User: The target is an AP2/ERF domain-containing protein: MKSRKNLTRFTYETTAFQGWRLSLSRSGTTFTKYFSDKKYGSERKALKAAEAALKELKELVENSRKVNGKLSKTTTNKAKKLLKDV

The starting antibody Fv, numbered sequentially along each chain, is: VH: QVQLVQSGAEVKKPGSSVKVSCKASGGTDDDILIGWVRQAPGQGLEWVGSVIADEEMINYARKFQGRVTITADKSSNIAYMELTSLRFEDTAVYYCARDDDDDPFTNVNPHGNALTVWGQGTTVTVSS VL: QSALTQPPSASGSPGQSVTISCTGTYNDGGGFDSWSWYQQHAGKVPKLMIFEDKPSGSGVPDRFSGSKSGNTASLTVSGLQAEDEADYYCSSVLQRNELRVFGGGTKLTVL

This is the structural model for those sequences.
Amino acid sequence: MKSRKNLTRFTYETTAFQGWRLSLSRSGTTFTKYFSDKKYGSERKALKAAEAALKELKELVENSRKVNGKLSKTTTNKAKKLLKDV
Amino acid sequence: QVQLVQSGAEVKKPGSSVKVSCKASGGTDDDILIGWVRQAPGQGLEWVGSVIADEEMINYARKFQGRVTITADKSSNIAYMELTSLRFEDTAVYYCARDDDDDPFTNVNPHGNALTVWGQGTTVTVSS
Amino acid sequence: QSALTQPPSASGSPGQSVTISCTGTYNDGGGFDSWSWYQQHAGKVPKLMIFEDKPSGSGVPDRFSGSKSGNTASLTVSGLQAEDEADYYCSSVLQRNELRVFGGGTKLTVL
């Protein structure tokens, strides 16, 4: 399957990793999480997990109050925890 | 404050293998990328590869594909780099490096794209 | 080649400004991200000076600054001092395959 916005597809053709990379940048902060096909059982299952995490991450960071034009430490920590738990 | 401590110097014969360890202390984020960088005498920095524990993501530079294995264990906070079929050209200082996710300098990039913390280096000498 | 190209040397007199360029010679359609600059004095561990285009943080003098545009990043050292004499490496991550690459390094000499 092809890469799409915020979700990059990787295969063993170019890496030692097969799966999806989630990458979202907001207010100068970038969040990244890898979703391996091995961990989730298939390309499609890894994609669905990545899409669900991306949706939740967007809702969290897009609705947050900014501090000096940047995400607050509280918001950043919540986003990190969200990505750690998937 | 994160610190990275590496295993001691190694002297190896051509054709053998070496396994270098990198123990993180003071850090708690287990989703941080650990990178491996080497520097041969008088040469520049060269990327070897990286891992996110427990092998959630692994990547190797093409030059090392097939000879390198990089692993990381969340429970011990130790990453390993093993290089096999050693050649004289593998003589170098091998560094592990990662982001310090509590460092204000890098707080705008919380997932390990900055190499803010470096191990002390492990000298690997390949000699017959 | 998927390498970053830096000039092998640069120089300036005390108090002057020097800019070191770093240009990606490999583009797989995904570009480069996580641009960074590392300073290394002889026999020492590399030290991160600039991440993306942000000025240096704690422990890095304000006279170090960076910029980025497309496949090119720049490190500028203003108000040169003798202690700035070191090797400087740019680094970036190829978006297509997540591989980090380093430039060949620039030896900065303070005249």
């Amino acid at each position: 399957m092809k890469s799409r916005k915020n979700l990059t597809r990787f295969t063993y053709e170019t890496t030692a990793f097969q799966g999806w990379r989630l990458s979202l940048s907001r207010s100068g902060t970038t969040f990244t999480k890898y979703f391996s096909d091995k961990k989730y059982g298939s390309e499609r299952k890894a994609l669905k997990a990545a899409e669900a995490a991306l949706k939740e991450l967007k809702e969290l960071v897009e609705n947050s109050r900014k501090v000096n034009g940047k995400l607050s430490k509280t918001t950043t920590n919540k986003a990190k925890k969200l990505l750690k738990d998937v | 404050q994160v610190q990275l401590v590496q295993s001691g110097a190694e002297v190896k014969k051509p054709g053998s293998s070496v396994k270098v360890s990198c123990k993180a202390s003071g850090g708690t984020d287990d989703d941080i990328l650990i990178g491996w960088v080497r520097q041969a005498p008088g040469q520049g920095l060269e990327w070897v590869g990286s891992v996110i524990a427990d092998e959630e993501m692994i990547n190797y530079a093409r030059k090392f594909q097939g000879r390198v294995t990089i692993t990381a264990d969340k429970s011990s906070n130790i990453a390993y780099m093993e290089l096999t079929s050693l050649r004289f050209e593998d003589t170098a200082v091998y560094y592990c490096a990662r982001d310090d996710d509590d460092d204000p300098f890098t707080n705008v990039n919380p997932h390990g794209n900055a190499l803010t913390v470096w191990g002390q280096g492990t000298t690997v000498t390949v000699s017959s | 080649q998927s390498a970053l190209t830096q000039p092998p040397s640069a120089s300036g007199s005390p108090g002057q400004s020097v800019t070191i360029s770093c240009t990606g010679t490999y583009n797989d359609g995904g570009g480069f991200d996580s641009w960074s600059w590392y300073q290394q004095h002889a026999g020492k561990v590399p030290k991160l000076m600039i991440f993306e285009d942000k000025p240096s943080g704690s422990g890095v003098p304000d006279r170090f600054s960076g910029s980025k545009s497309g496949n090119t990043a720049s490190l500028t050292v203003s108000g040169l001092q003798a202690e700035d004499e070191a090797d400087y490496y740019c680094s970036s991550v190829l978006q297509r395959n997540e591989l980090r690459v380093f430039g060949g390094g620039t030896k900065l000499t303070v005249l």

Model: All structures and binding changes here are computed predictions, not measurements.

User: Round one makes heavy Met57Thr/Asn59Ser in the starting design, which has no reliable pose to show contacts. Is the interaction likely to be reinforced?

Model: No, likely undermined. The variant cannot be placed reliably either, so contacts offer no explanation.

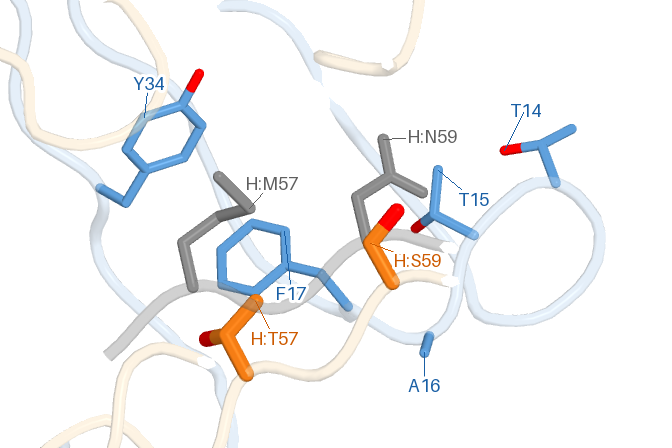
Heavy Met57Thr/Asn59Ser, old side chains gray and new ones orange, with target Thr15, Ala16, Phe17 and Tyr34 in blue. Each close-up shows one of several predicted models, with close polar atoms joined by dashes; the text counts only contacts that most of the models share.

User: Round two tries heavy Met57Phe/Asn113Gln, again from the start. What's the binding verdict?

Model: Favorable: much stronger predicted binding, making this the best design so far. Heavy Phe57 rests against target Phe17 and Tyr34, while heavy Gln113 hydrogen-bonds to that tyrosine. An aromatic cluster plausibly anchors the pose, though either substitution could contribute.

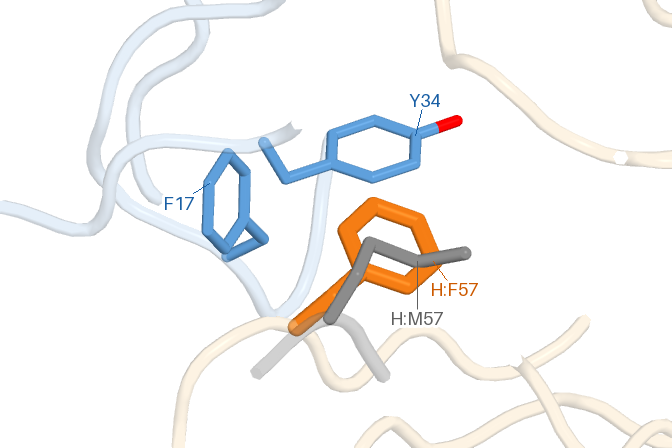
Heavy Met57Phe with target Phe17 and Tyr34.

User: Round three is heavy Pro104Ala/light Asn97Asp. The proline grazes target Lys73, and the asparagine lies against target Thr14. Is this a worse binder than the best design so far?

Model: Yes, it is predicted to bind worse. Heavy Ala104 has no lasting contact, and light Asp97 only brushes target Thr14 and Thr15. Heavy Glu55 and Asn109 each lose a hydrogen bond, perhaps because the loops rearrange.

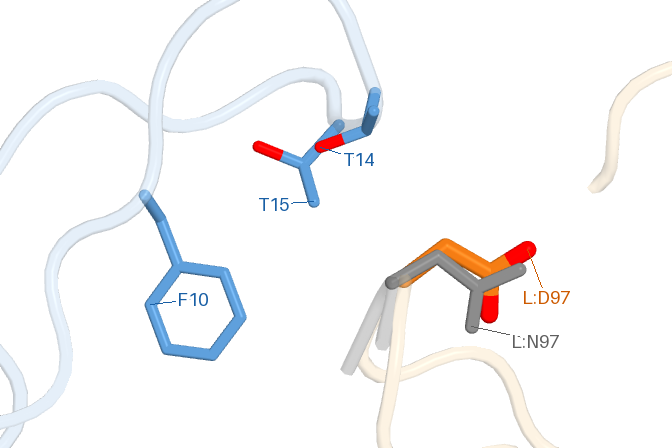
Light Asn97Asp with target Phe10, Thr14 and Thr15.

User: Round four changes that proline again, in heavy Pro104Glu/His111Leu. The histidine contacts target Lys33 and Tyr34, hydrogen-bonding to the latter's backbone. Could this cost some grip?

Model: Yes, the modelled grip loosens. Heavy Glu104 finds no stable partner. Heavy Leu111 touches target Thr32 and Tyr34, but its side chain cannot hydrogen-bond, which may contribute. Heavy Glu55 and Asn109 again lose bonds.

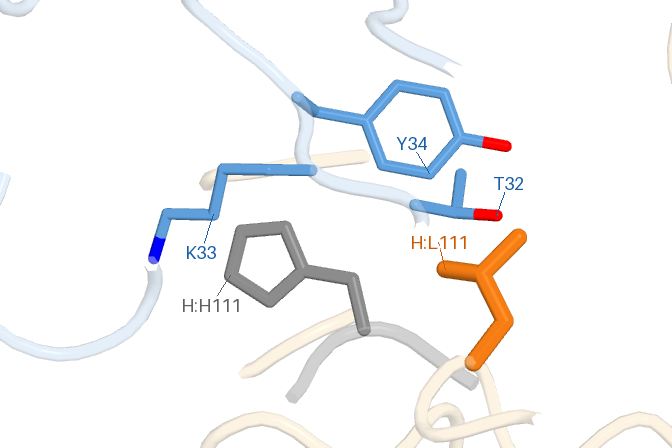
Heavy His111Leu with target Thr32, Lys33 and Tyr34.

User: Round five is heavy Asp29Ser/Ile52Phe. The aspartate forms a salt bridge with target Lys84, and the isoleucine sits against target Tyr34. Verdict?

Model: Strongly detrimental in the prediction, with no reliable pose left. Serine lacks the charge for that bridge, and phenylalanine may crowd target Tyr34, but their effects cannot be separated.

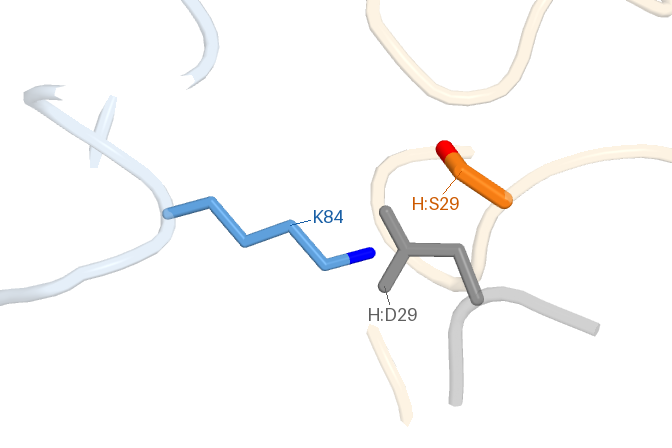
Heavy Asp29Ser with target Lys84.

User: Round six, heavy Phe105Pro, replaces a CDR-H3 residue with no consistent target contact. Is the interaction likely to be reinforced?

Model: No, likely undermined. Proline makes no lasting contact either, but heavy Glu55 loses hold of target Ser36 and Lys38. Proline's restricted backbone may reshape the loop and disturb contacts elsewhere.

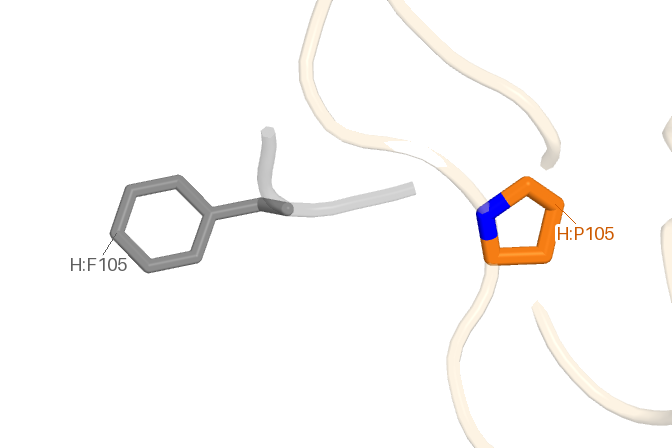
Heavy Phe105Pro, with the old binder laid onto the new pose and no target residue close enough to draw.

User: Round seven, heavy His111Tyr/Gln113Trp, replaces two residues that hydrogen-bond to target Tyr34. What's the binding verdict?

Model: Unfavorable: weaker predicted binding. Heavy Tyr111 contacts target Thr32 and bonds to target Lys33, while heavy Trp113 merely skims target Tyr34. Both original bonds disappear, suggesting that the larger rings together fit less well.

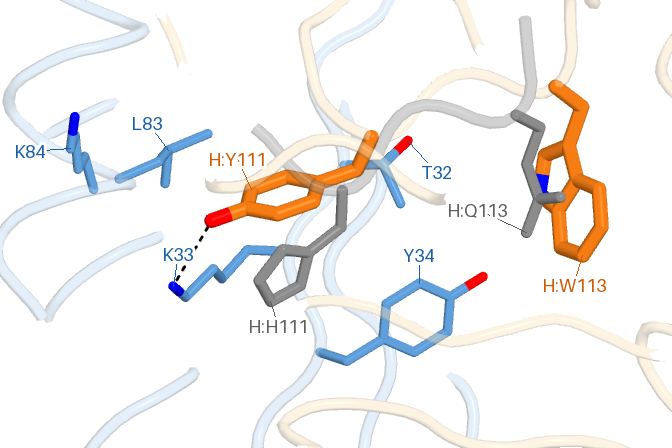
Heavy His111Tyr/Gln113Trp with target Thr32, Lys33 and Tyr34.

User: Round eight is heavy Phe57Trp/light Arg96Lys. The phenylalanine nestles against target Phe17 and Tyr34, and the arginine grazes target Phe10 and Thr14. Is this a worse binder?

Model: Yes, it is predicted to bind far worse, with no dependable pose. Tryptophan may be too bulky for the aromatic cluster, although the light substitution could also matter.

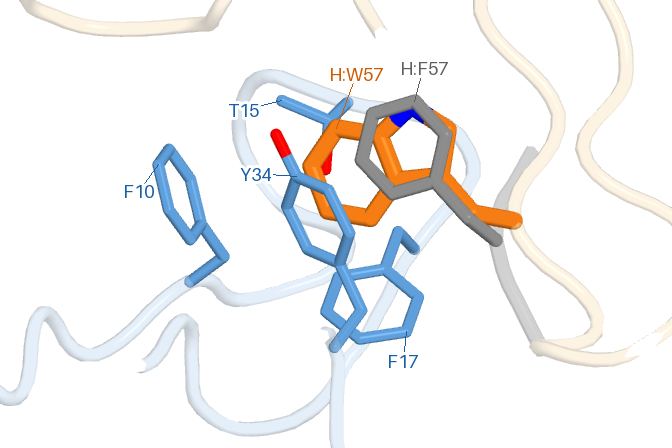
Heavy Phe57Trp with target Phe10, Thr15, Phe17 and Tyr34.

User: Round nine is heavy Asn109Tyr/light Glu98Asp. The asparagine touches target Phe31 and bonds to the backbone of target Thr30 and Thr32. The glutamate contacts target Phe10, Arg21 and Tyr34. Could this cost some grip?

Model: No, the modelled grip tightens, and both substitutions carry forward. In a shifted pose, heavy Tyr109 pairs backbone to backbone with target Thr30 and Thr32 and lies against target Thr29, Phe31, Thr76 and Lys80. Light Asp98 retains a salt bridge to target Arg21 and a hydrogen bond to target Tyr34. A ring spanning strand and helix plausibly helps, though this round does not isolate it.

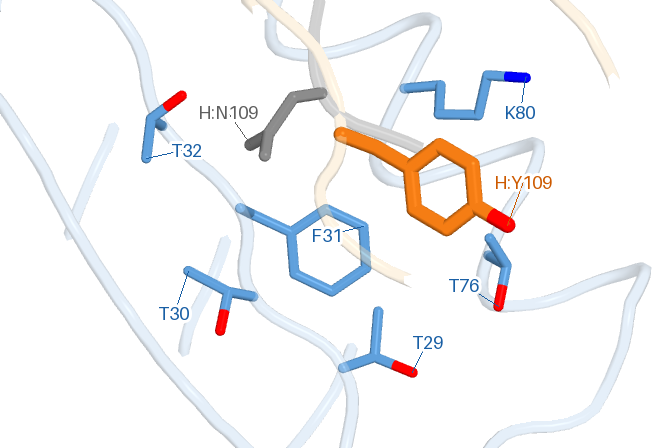
Heavy Asn109Tyr with target Thr29, Phe31, Thr76 and Lys80.

User: Round ten, heavy Tyr109Asn/light Gly29Leu, replaces that ring and a glycine with no regular target contact. Verdict?

Model: Detrimental, as computed. Heavy Asn109 contacts only target Thr30 and Thr32, and light Leu29 finds no steady partner. Losing the ring's broad packing is a likely cause.

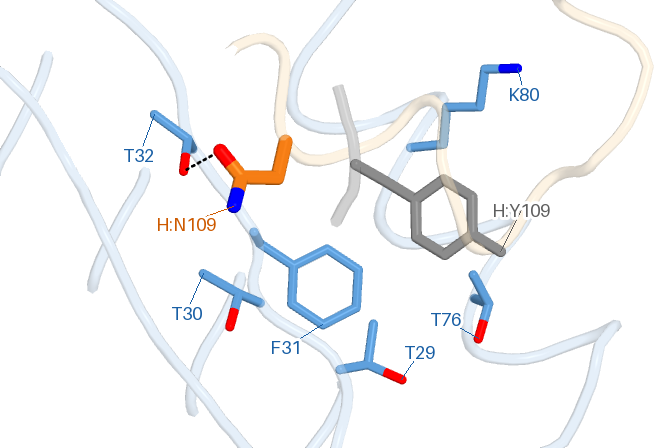
Heavy Tyr109Asn with target Thr30, Phe31, Thr32 and Lys80.

User: Round eleven makes heavy Phe57Ile alone, beside target Phe17 and Tyr34. Is the interaction likely to be reinforced?

Model: No, likely undermined severely, and the pose becomes uncertain. A branched aliphatic side chain apparently cannot replace a flat ring against these two aromatics.

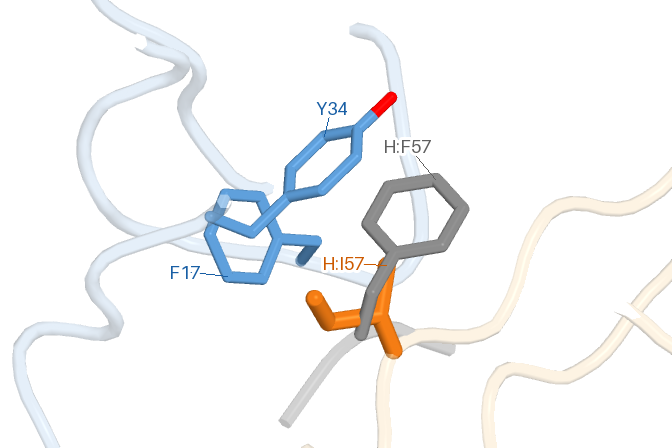
Heavy Phe57Ile with target Phe17 and Tyr34.

User: Round twelve, heavy Phe57Val/Tyr109Lys, changes the rings facing target Phe17 and Phe31, respectively. What's the binding verdict?

Model: Unfavorable: far weaker predicted binding, without a trustworthy pose. Valine probably shares isoleucine's shortcoming, and the new lysine may repel target Lys80.

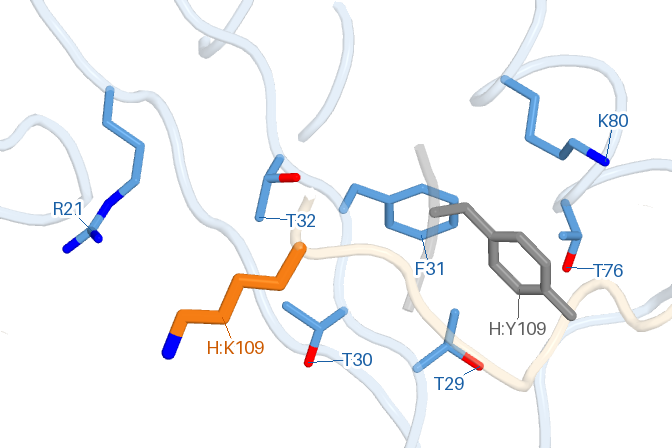
Heavy Tyr109Lys, laid onto the earlier design's pose, with target Phe31, Thr76 and Lys80.

User: Round thirteen is heavy Asp31Arg/Asn59Leu. The aspartate brushes target Lys84, while the asparagine touches target Thr15 and bonds to the backbone of target Ala16. Is this a worse binder?

Model: Yes, it is expected to bind worse. Heavy Leu59 still touches target Thr15 but loses the hydrogen bond, and heavy Arg31 puts positive charge near target Lys84. Either could hurt.

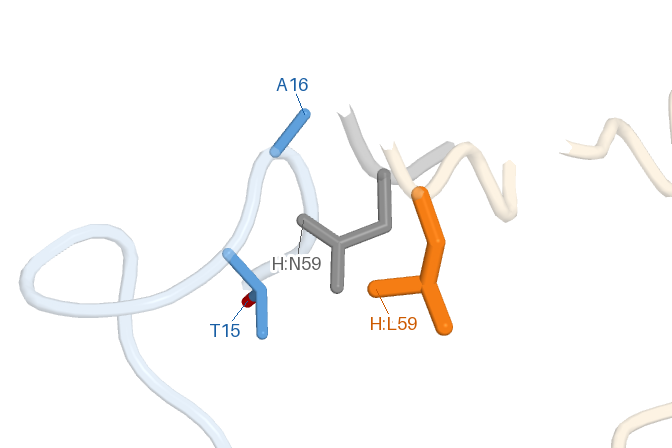
Heavy Asn59Leu with target Thr15 and Ala16.

User: Round fourteen, heavy Glu55Asp, shortens a CDR-H2 residue that has no stable contact in the current pose. Could this cost some grip?

Model: No, the predicted grip tightens, giving a new best design so far. Heavy Asp55 settles against target Lys33 and Tyr34, forming a salt bridge with the lysine and a hydrogen bond with the tyrosine's backbone. Heavy Asp54 also pairs with that lysine, replacing heavy Glu56. The charge is unchanged, so the shorter side chain probably positions it better.

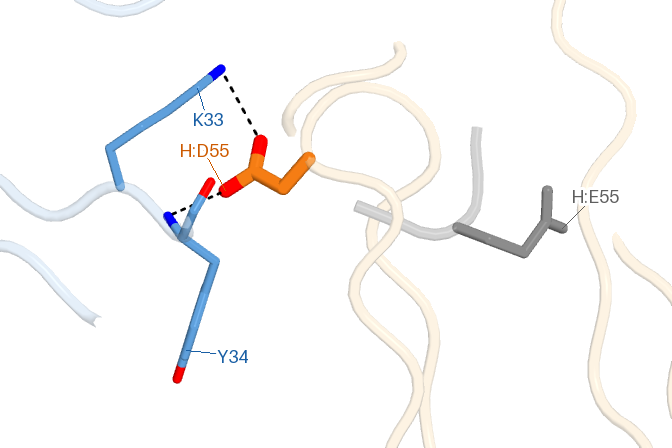
Heavy Glu55Asp with target Lys33 and Tyr34, the old binder laid onto the new pose.

User: Round fifteen, heavy Tyr109Glu, replaces the ring spanning the target's strand and helix. Verdict?

Model: Detrimental in the prediction. Heavy Glu109 only grazes target Thr30 and forms no bridge to target Lys80. This spot seems to reward packing more than complementary charge.

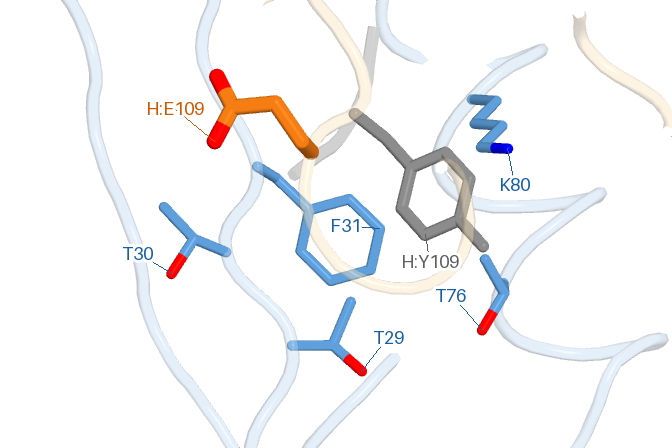
Heavy Tyr109Glu with target Thr30, Phe31, Thr76 and Lys80.

User: Round sixteen, heavy Tyr109Asn/light Gln95Lys, changes the same ring and a glutamine without lasting target contact. Is the interaction likely to be reinforced?

Model: No, likely left about as is, so neither substitution is kept. Heavy Asn109 contacts target Thr30 and Thr32, and the backbone of light Lys95 bonds to target Arg21. Heavy Val108 now meets target Phe31 and Lys80, possibly making up for the missing ring.

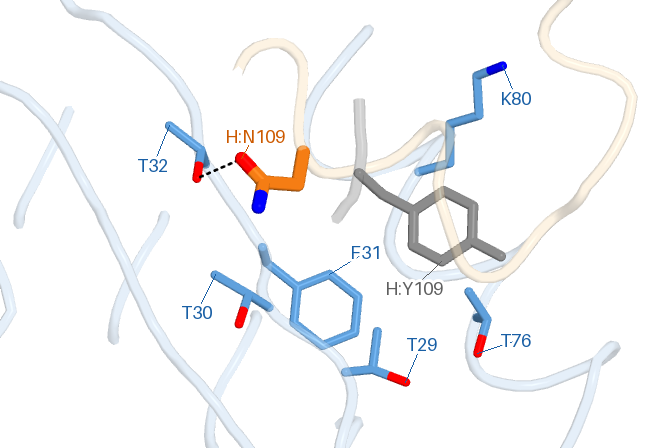
Heavy Tyr109Asn with target Thr30, Phe31, Thr32 and Lys80.

User: Round seventeen, heavy Asp55Leu/Tyr109Gln, replaces the aspartate paired with target Lys33 and the ring against target Phe31. What's the binding verdict?

Model: Unfavorable: much weaker computed binding. The pose moves, with heavy Leu55 against target Phe17 and Tyr34 and heavy Gln109 making only glancing contacts. Both salt bridges to target Lys33 vanish, probably compounding the loss of the ring.

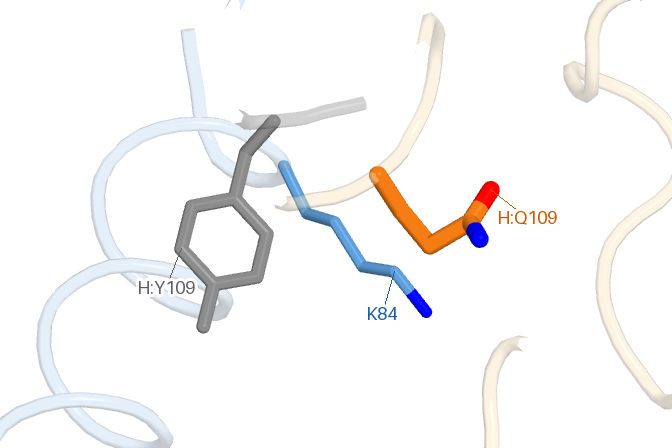
Heavy Tyr109Gln with target Lys84, the old binder laid onto the new pose.

User: Which design is best overall?

Model: The one from round fourteen, carrying heavy Glu55Asp/Met57Phe/Asn109Tyr/Asn113Gln and light Glu98Asp. It is predicted to bind far better than the start, with moderate confidence in its interface.

Its sequence is: VH: QVQLVQSGAEVKKPGSSVKVSCKASGGTDDDILIGWVRQAPGQGLEWVGSVIADDEFINYARKFQGRVTITADKSSNIAYMELTSLRFEDTAVYYCARDDDDDPFTNVYPHGQALTVWGQGTTVTVSS VL: QSALTQPPSASGSPGQSVTISCTGTYNDGGGFDSWSWYQQHAGKVPKLMIFEDKPSGSGVPDRFSGSKSGNTASLTVSGLQAEDEADYYCSSVLQRNDLRVFGGGTKLTVL

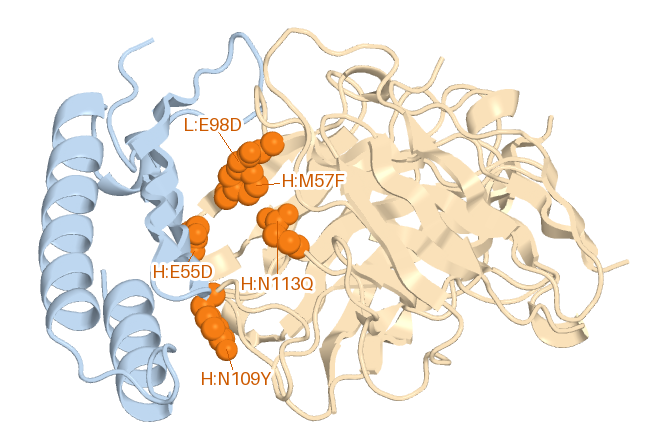
The final complex, target pale blue and binder pale orange, with side chains that differ from the start as orange spheres.

User: What does this target want from a binder?

Model: The predictions favor phenylalanine at heavy 57, against target Phe17 and Tyr34, and tyrosine at heavy 109, reaching from target Phe31 to Thr76 and Lys80 while its backbone pairs with the strand. Around these rings they favor aspartates facing positive charges: heavy 54 and 55 at target Lys33, heavy 30 at target Lys84, and light 98 at target Arg21. Heavy Ile52 against target Tyr34 and heavy Asn59 bonded to target Ala16 also look worth keeping.

They disfavor isoleucine at heavy 57, glutamate at heavy 109, the longer acid at heavy 55 and proline at heavy 105. Paired substitutions also caution, less directly, against valine or tryptophan at heavy 57, lysine or glutamine at heavy 109, and trading hydrogen-bonding side chains for leucine.